# Designing a nanobody against thiamine pyrophosphokinase

The target is thiamine pyrophosphokinase (UniProt P30636).

Target sequence: MSKKLKPFEILEDSCASVCIWLNGEPTAISNRAENLWNKAKYRVATDGAVNEILKRKSFVEWPHIICGDFDSINKQIDTKNAKVVHLPDQDYTDLSKSVQWCLEQKTLTSWEFENIVVLGGLNGRFDHTMSTLSSLIRFVDSQTPVIVLDSRNLVLAVPTGDSNLDVNLEMTTKMCGIIPIVQKETIVSSIGLKYEMENLALEFGKLISTSNEVTTSQVFLKSSSSLIFSIELENWVYKLDSL

Starting nanobody: EVQLVESGGGLVQPGRSLTLSCAASGFTFSSYYYGWYRQAPGKQRELVAAIYSGGKLYADSVKGRFTISRDNAKNSIYLQMNSLRPEDTALYYCATYTRGEWSESGYDYWGQGTQVTVSS

Here is the predicted structure of the unmutated complex.
């Protein structure tokens, strides 16, 4: 059965999303990310993100939820009117715990949303970036898509089997990568890429697809394992200036 | 010593077909990544098609018109080019990667090239 993936819906005005501000890396947050945060139906900040949100208080809305383990004295956080959620499990990352909690709100409360958008997690410490990718794979089969975004990148996991990926060609440079990060050989076929694959074996440490390009607004991927798909976002400021 | 020798290029009219051949020698043929590349005048060399362990990769500009294949018994790689267009005019190279982990920039061996010209 084919999965429909619509990762650019998070950039549409009518999309109901949860937005998670994962951590406070200041160079990861763009005007696009700030707008996504402000328009989100539910705003969830991890405790590590609160100081960066405070620095940007003239530009970004306060979180609805502040979550984290809160066991450390360095977590004397002024939460104001945000609901505080204690997520103490040390066996899971902040991202995995935050996503899981949000998904549970669909069944435990009246939360209604179509996507989870994560800000942060692609910059700063590199091991945190790897952890972000691990969490994307962990949630690849969720009914609610999880999408990570920074100033230049939109990143999601693609499940095993057949997937149809909707791409808004106006919002991207079209440069993309298909990364076989699961620790086994991944056989891929595709339609809608500059370099199309027919049962091509990809494997981290052997062959990966970087510097590929989407050529259509509908990209088909067939994969024997979960993949990371990354696509570079268009920067309208540079595009208007670089004629 | 490792050698790749292309053949089958020529002058053809638009809409016609050609088959390029690449004869490989000097190594174990079935274990390697093989690619067809082309370079048109004034342009950078670009990957056209590749084959590895039964899997294939095609540039979208040639998908459905070109087919890569190999014959292990003859140590040969082929590019069947159908419905040729003037923009397919280029020098076509066969290349292989035989060392360690694959690198997009580090093909080990290249043929001399065979010219394909599509014009009325």
């Amino acid at each position: 059965m084919s999965k429909k993936l619509k990762p650019f819906e998070i950039l549409e005005d009518s999309c109901a999303s949860v937005c998670i501000w994962l951590n406070g890396e200041p160079t990861a947050i763009s005007n696009r990310a700030e707008n996504l945060w402000n328009k989100a139906k539910y705003r969830v900040a991890t405790d590590g993100a609160v100081n960066e949100i405070l620095k940007r208080k003239s530009f970004v809305e306060w979180p609805h939820i502040i979550c984290g383990d809160f066991d450390s004295i360095n977590k004397q956080i002024d939460t104001k009117n945000a609901k505080v959620v204690h997520l103490p499990d040390q066996d899971y990352t902040d991202l995995s715990k935050s996503v899981q909690w949000c998904l549970e709100q669909k069944t435990l409360t009246s939360w209604e949303f179509e996507n989870i958008v994560v800000l942060g997690g692609l910059n700063g410490r590199f091991d945190h970036t790897m952890s972000t990718l691990s969490s994307l794979i962990r949630f690849v089969d969720s009914q609610t898509p999880v999408i990570v975004l920074d100033s230049r990148n939109l990143v999601l996991a693609v499940p095993t089997g057949d997937s149809n990926l909707d791409v808004n060609l106006e919002m991207t440079t079209k440069m993309c990568g298909i990364i076989p990060i699961v620790q086994k050989e991944t056989i891929v076929s595709s339609i809608g890429l500059k370099y199309e694959m027919e049962n091509l074996a990809l494997e981290f440490g052997k062959l990966i697809s970087t510097s590929n390009e989407v050529t259509t607004s509908q990209v088909f991927l067939k994969s024997s394992s979960s993949l990371i798909f990354s696509i570079e976002l268009e920067n309208w400021v540079y595009k208007l200036d670089s004629l | 010593e490792v050698q790749l020798v292309e053949s089958g290029g020529g002058l053809v009219q638009p809409g016609r077909s050609l088959t390029l051949s690449c004869a490989a020698s000097g190594f174990t043929f079935s274990s390697y990544y093989y690619g067809w590349y082309r370079q048109a005048p004034g342009k950078q060399r670009e990957l056209v098609a590749a084959i590895y362990s039964g899997g294939k990769l095609y540039a979208d500009s040639v998908k459905g018109r070109f087919t890569i294949s190999r014959d292990n018994a003859k140590n040969s790689i082929y590019l069947q080019m159908n419905s040729l267009r003037p923009e397919d005019t280029a020098l076509y190279y066969c290349a292989t990667y035989t060392r360690g982990e694959w690198s997009e920039s580090g093909y080990d061996y290249w043929g001399q090239g065979t010219q394909v010209t599509v014009s009325s």

The site comprises strands and loops between target E185 and T215. All structures and binding effects here come from a prediction model, not from experiments.

Each candidate is made from the reference, the best design so far, and compared with it. Residues belong to the nanobody unless marked as the target's, and numbering is sequential along each chain. CDR1, CDR2 and CDR3 are the nanobody's variable loops.

## Candidate 1

Problem: Determine whether W102→D retains, exceeds or falls short of the starting design's binding.

Solution: It falls short in the prediction. A large CDR3 aromatic becomes a small acid, but neither design is placed reliably on the target, so contacts cannot explain the loss. W102 stays.

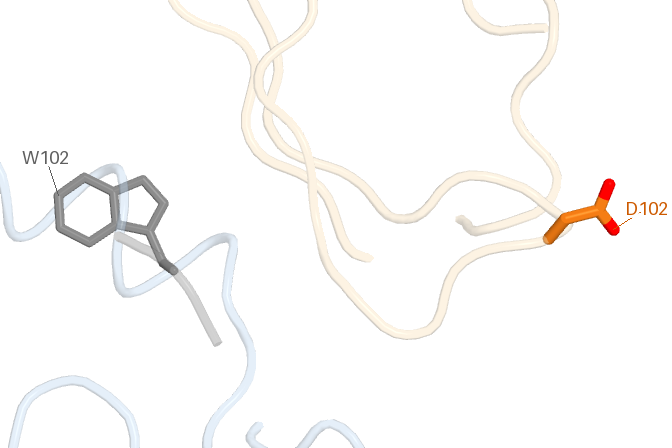
W102→D, with the old binder overlaid on the new pose, the old side chain gray, the new orange, and no target residue (otherwise blue) near enough to draw. Each close-up shows one of several predicted models, with close polar atoms joined by dashes; a bond that most other predictions lack is treated as absent in the text.

## Candidate 2

Problem: Does G54→K + A59→V disrupt association with the target?

Solution: No, predicted association is greatly promoted, and the nanobody now takes a definite position. In CDR2, V59 rests against target K194 and Y195, while K54 grazes target E198. Extra nonpolar surface and complementary charge may both help, though neither change is tested alone. This becomes the reference.

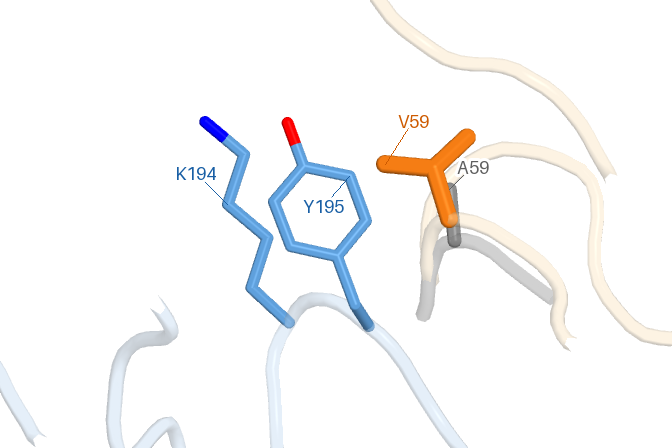
A59→V beside target K194 and Y195.

## Candidate 3

Problem: K63→R + S105→E: good idea or bad idea for binding?

Solution: Bad idea; predicted binding drops. Framework K63 forms a salt bridge with target E196, and arginine adds another with target E198. Position 105 makes no lasting contact either way. Meanwhile, Y52 leaves target A201, and W102 trades target L207 for K206. An extra salt bridge does not guarantee improvement, and the pair is discarded.

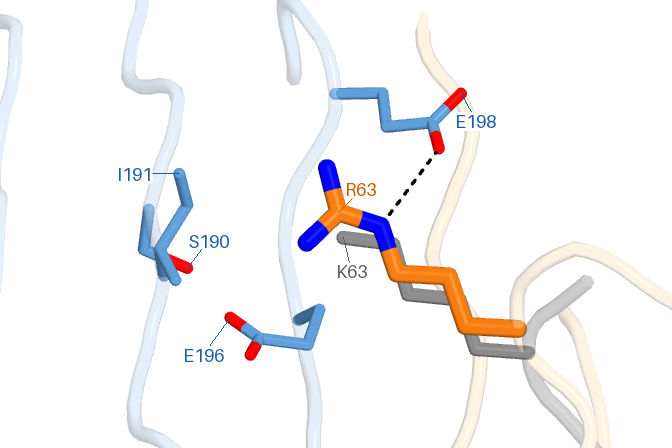
K63→R among target S190, I191, E196 and E198.

## Candidate 4

Problem: Does S103→V + Y107→F retain, exceed or fall short of the reference's binding?

Solution: It retains it, as modelled. In CDR3, V103 lies against target Y195 and S211, where serine had no stable contact, and position 107 remains outside the interface. The added packing brings no clear gain, so the reference stands.

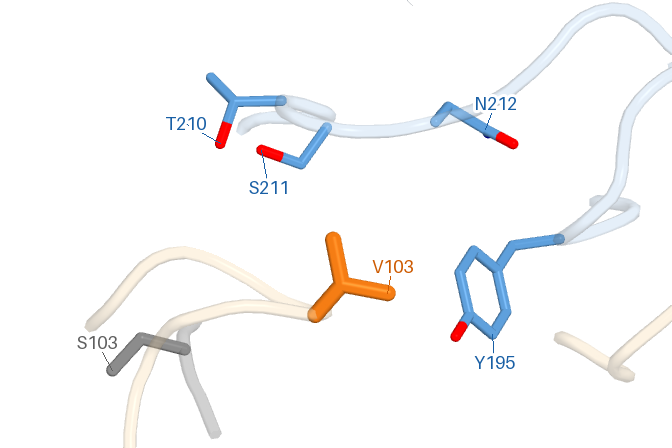
S103→V near target Y195 and S211, with the old binder overlaid on the new pose.

## Candidate 5

Problem: Does E101→S + S105→E disrupt association?

Solution: Yes, computed association is disrupted. Position 101 exchanges a backbone hydrogen bond with target K206 for a hydrogen bond to target T210, and E105 finds no steady partner. K63 gains contacts, but Y33 and Y52 lose target L207 and A201, respectively. S105→E also appeared in candidate 3, though it is not isolated as the cause. Neither change is kept.

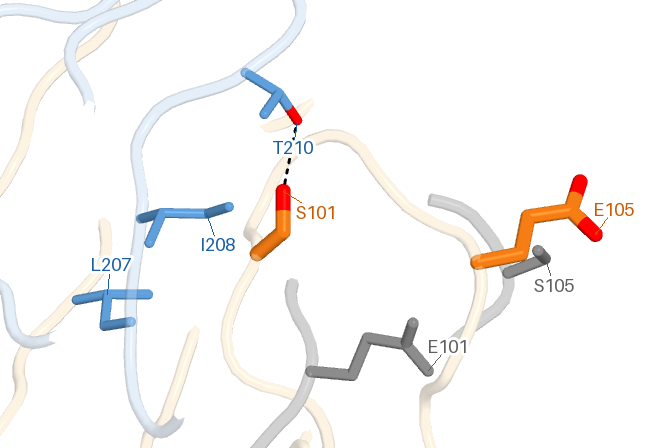
E101→S + S105→E near target L207, I208 and T210, with the old binder overlaid on the new pose.

## Candidate 6

Problem: Is K63→R + T96→R + Y107→F a good or bad idea?

Solution: Good idea; predicted affinity rises. R63 leans on target I191 and E196 without lysine's salt bridge, while positions 96 and 107 stay off the target. Y52 shifts from target A201 to L200 and L207, which L57 and Y33 release, and K54 reaches target E185. CDR2 may be seated better, but no single change can be credited. All three carry forward.

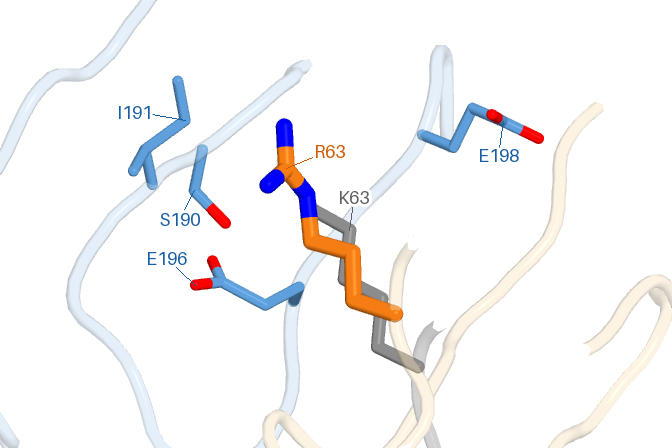
K63→R beside target S190, I191, E196 and E198.

## Candidate 7

Problem: Determine how S53→E + R99→T + E101→S + S103→T + E104→D compares with the reference.

Solution: It slightly exceeds it in predicted binding. Positions 99 and 103 join the interface, T99 against target K206 and T103 against target Y195 and S211. Where E101 only brushed target K206 and L207, S101 hydrogen-bonds to target T210, as does T103. G100 gains a backbone bond with target K206, D104 skims target T210, and position 53 stays uninvolved. Small polar side chains may let CDR3 settle closer. This is the new reference.

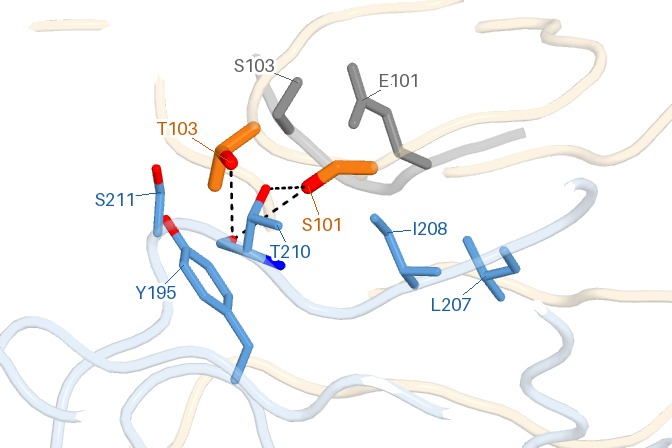
E101→S + S103→T near target Y195, L207, T210 and S211.

## Candidate 8

Problem: Does T99→Q + W102→I disrupt association?

Solution: No, modelled association is essentially unaffected. W102 spans target Y195, M197, L200, S209 and N212, whereas the smaller isoleucine reaches only target L207 and S209. Q99 loses target K206, and the hydrogen bonds from G100 and S101 disappear. The contacts do not explain why this costs so little. The reference stays.

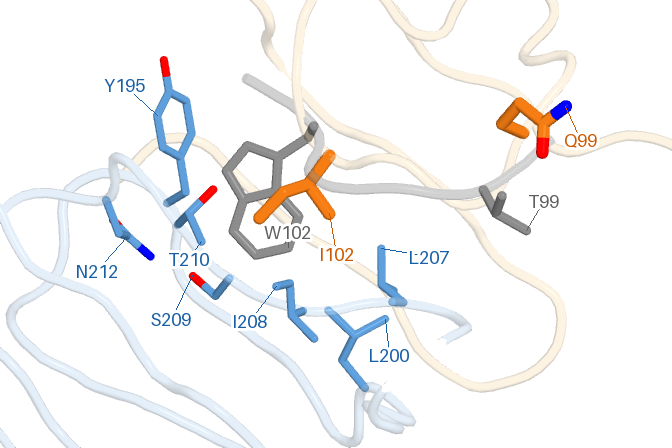
T99→Q + W102→I with target residues including Y195, L200, L207 and S209.

## Candidate 9

Problem: T99→K + D104→S: good or bad for binding?

Solution: Neither, really; predicted binding holds steady. Position 99 loses target K206, position 104 loses its light touch on target T210, and G100 and S101 again give up their hydrogen bonds. A salt bridge from D60 to target K194 and contact between W102 and target I208 may compensate. Neither change is kept.

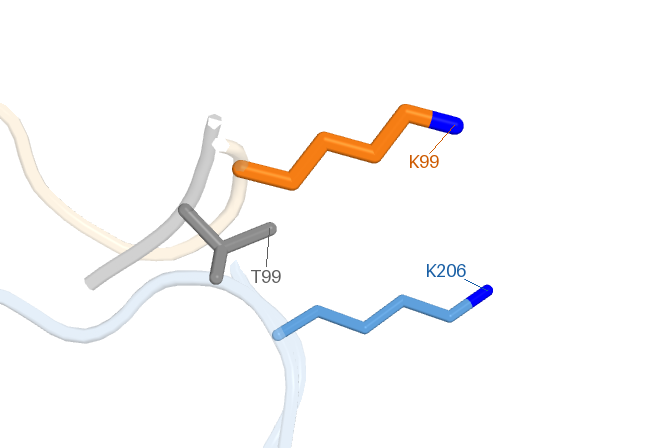
T99→K near target K206.

## Candidate 10

Problem: Determine whether T103→V retains, exceeds or falls short of the reference's binding.

Solution: It is predicted to retain it. Replacing a hydroxyl with a methyl preserves contact with target Y195 but loses target S211 and the hydrogen bond to target T210. That bond therefore seems dispensable, although new contacts from Y33 to target A201 and L207 could mask its loss. T103 stays.

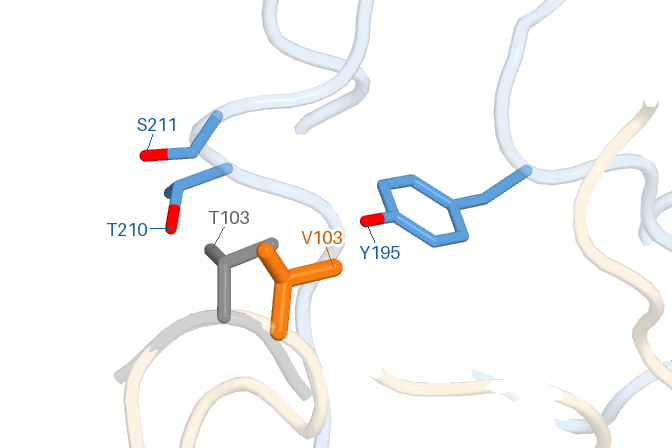
T103→V beside target Y195, T210 and S211.

## Candidate 11

Problem: Does S101→T + T103→I disrupt association?

Solution: No, computed association is promoted. Both positions lose their hydrogen bonds to target T210, and T101 only grazes target L207 and T210. I103 keeps contact with target Y195 and S211. Its larger hydrocarbon side chain may cover the tyrosine ring better than threonine or valine does, though T101 could also contribute. Both changes enter the reference.

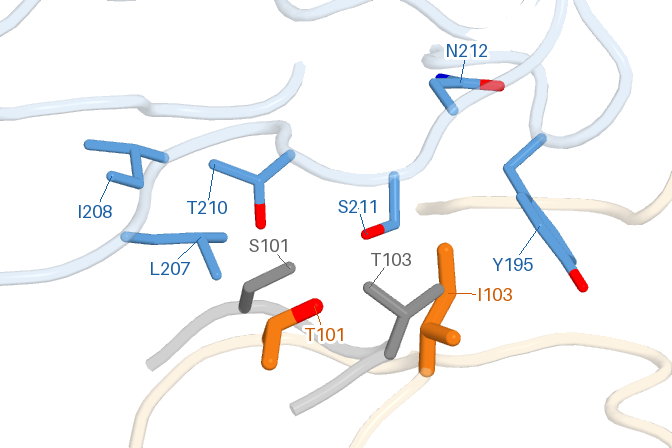
S101→T + T103→I near target Y195, L207, T210 and S211.

## Candidate 12

Problem: Is I103→V + D104→A + S105→E a good or bad idea?

Solution: Neither; expected binding is about level. V103 keeps target Y195 but loses target S211. Previously uninvolved, positions 104 and 105 now brush target T210, and A104 also skims target Y195 and S211, perhaps offsetting the shorter valine. The reference is unchanged.

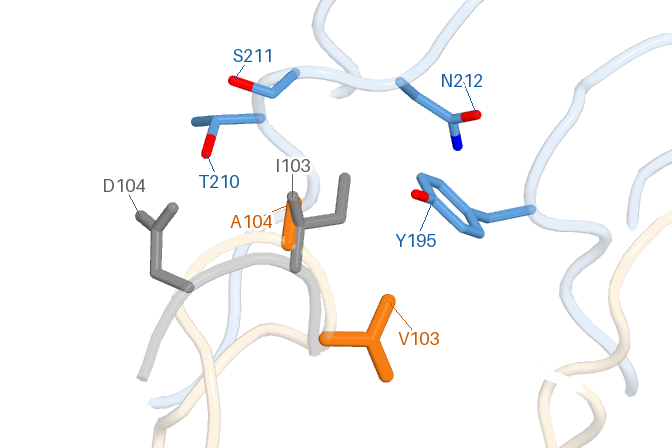
I103→V + D104→A beside target Y195, T210, S211 and N212.

## Candidate 13

Problem: Does G55→Y + I103→K retain, exceed or fall short of the reference's binding?

Solution: It falls far short in the prediction, and the nanobody no longer docks reliably. G55 in CDR2 lay close to target E198, N199 and L200, where a tyrosine may not fit. Lysine puts a charge where I103 covered target Y195 and S211. Either change could be responsible, and both are dropped.

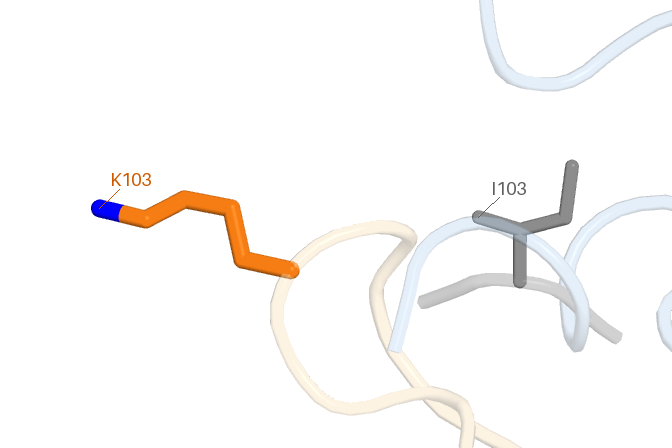
I103→K, with the old binder overlaid on the new pose and no target residue near enough to draw.

## Candidate 14

Problem: Does D104→A alone disrupt association?

Solution: No, predicted association is about the same. Neither side chain holds a contact with the target, suggesting that this charge matters little. Added contacts elsewhere, including L57 with target L200, bring no clear benefit. D104 stays.

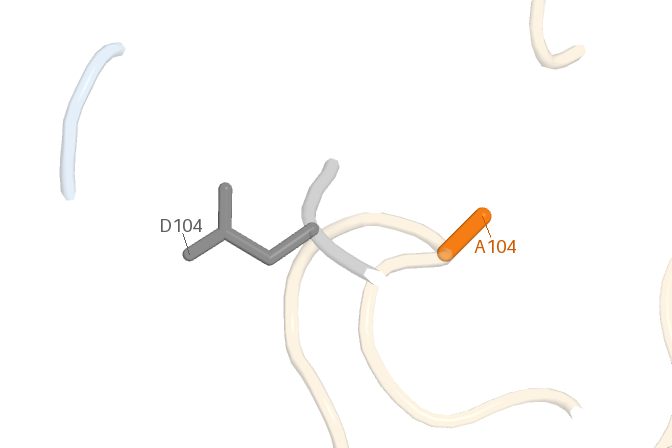
D104→A, with the old binder overlaid on the new pose and no target residue within drawing range.

## Candidate 15

Problem: S31→D + D104→A: good idea or bad idea?

Solution: Neither, really; modelled binding holds steady. Position 31 in CDR1 remains outside the interface. A104 now meets target Y195, while I103 moves from there to target L207 and S209, replacing W102. CDR3 appears simply to redistribute its contacts, and the reference stands.

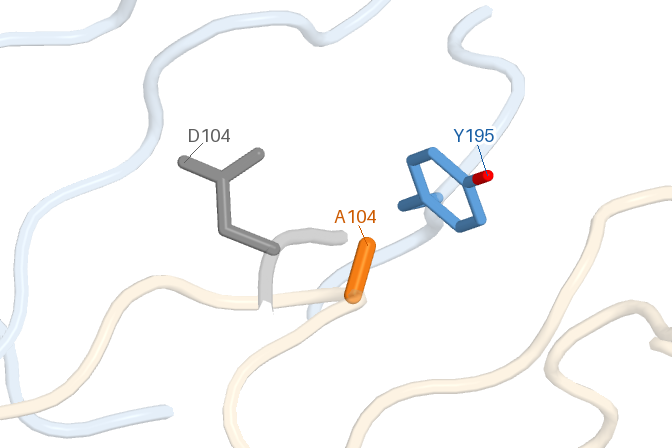
D104→A beside target Y195, with the old binder overlaid on the new pose.

## The resulting design

Candidate 11 is the best overall, with a confidently modelled interface and far better predicted binding than the start. It carries S53→E + G54→K + A59→V + K63→R + T96→R + R99→T + E101→T + S103→I + E104→D + Y107→F.

Final sequence: EVQLVESGGGLVQPGRSLTLSCAASGFTFSSYYYGWYRQAPGKQRELVAAIYEKGKLYVDSVRGRFTISRDNAKNSIYLQMNSLRPEDTALYYCARYTTGTWIDSGFDYWGQGTQVTVSS

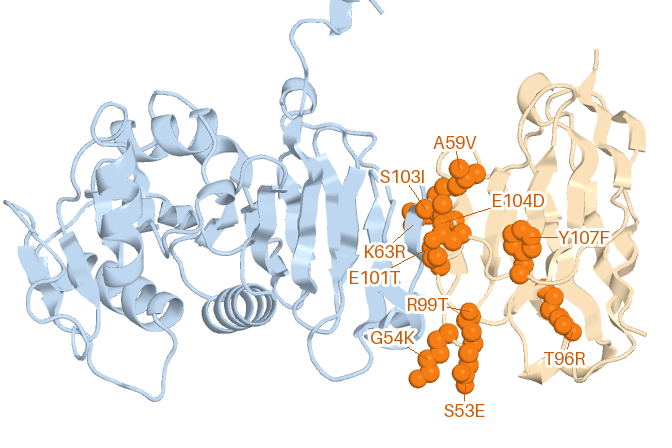
The final complex, with the target pale blue, the nanobody pale orange and side chains that differ from the start as orange spheres.

## What does this target want from a binder?

The predictions favor backbone pairing along CDR2 and the adjoining framework: K54, K56, Y58 and D60 hydrogen-bond to target A201, E198, E196 and K194, respectively. Positive side chains flank this stretch, with salt bridges from K54 to target E185 and from R63 to target E196.

They also favor aromatic or aliphatic cover for the target's nonpolar patch. L47, L57, W102 and I103 surround target Y195, while Y52 and W102 cover target L200 and L207. Isoleucine is tolerated at 102, at least alongside Q99. Positions 99 and 104 accept varied side chains, and hydrogen bonds to target T210 appear optional.

The predictions argue against aspartate at 102, tested only in the starting design. Glutamate at 105 deserves caution, appearing in two weaker combinations and one neutral one. Above all, they disfavor combining a bulky tyrosine at 55 with a charged lysine at 103.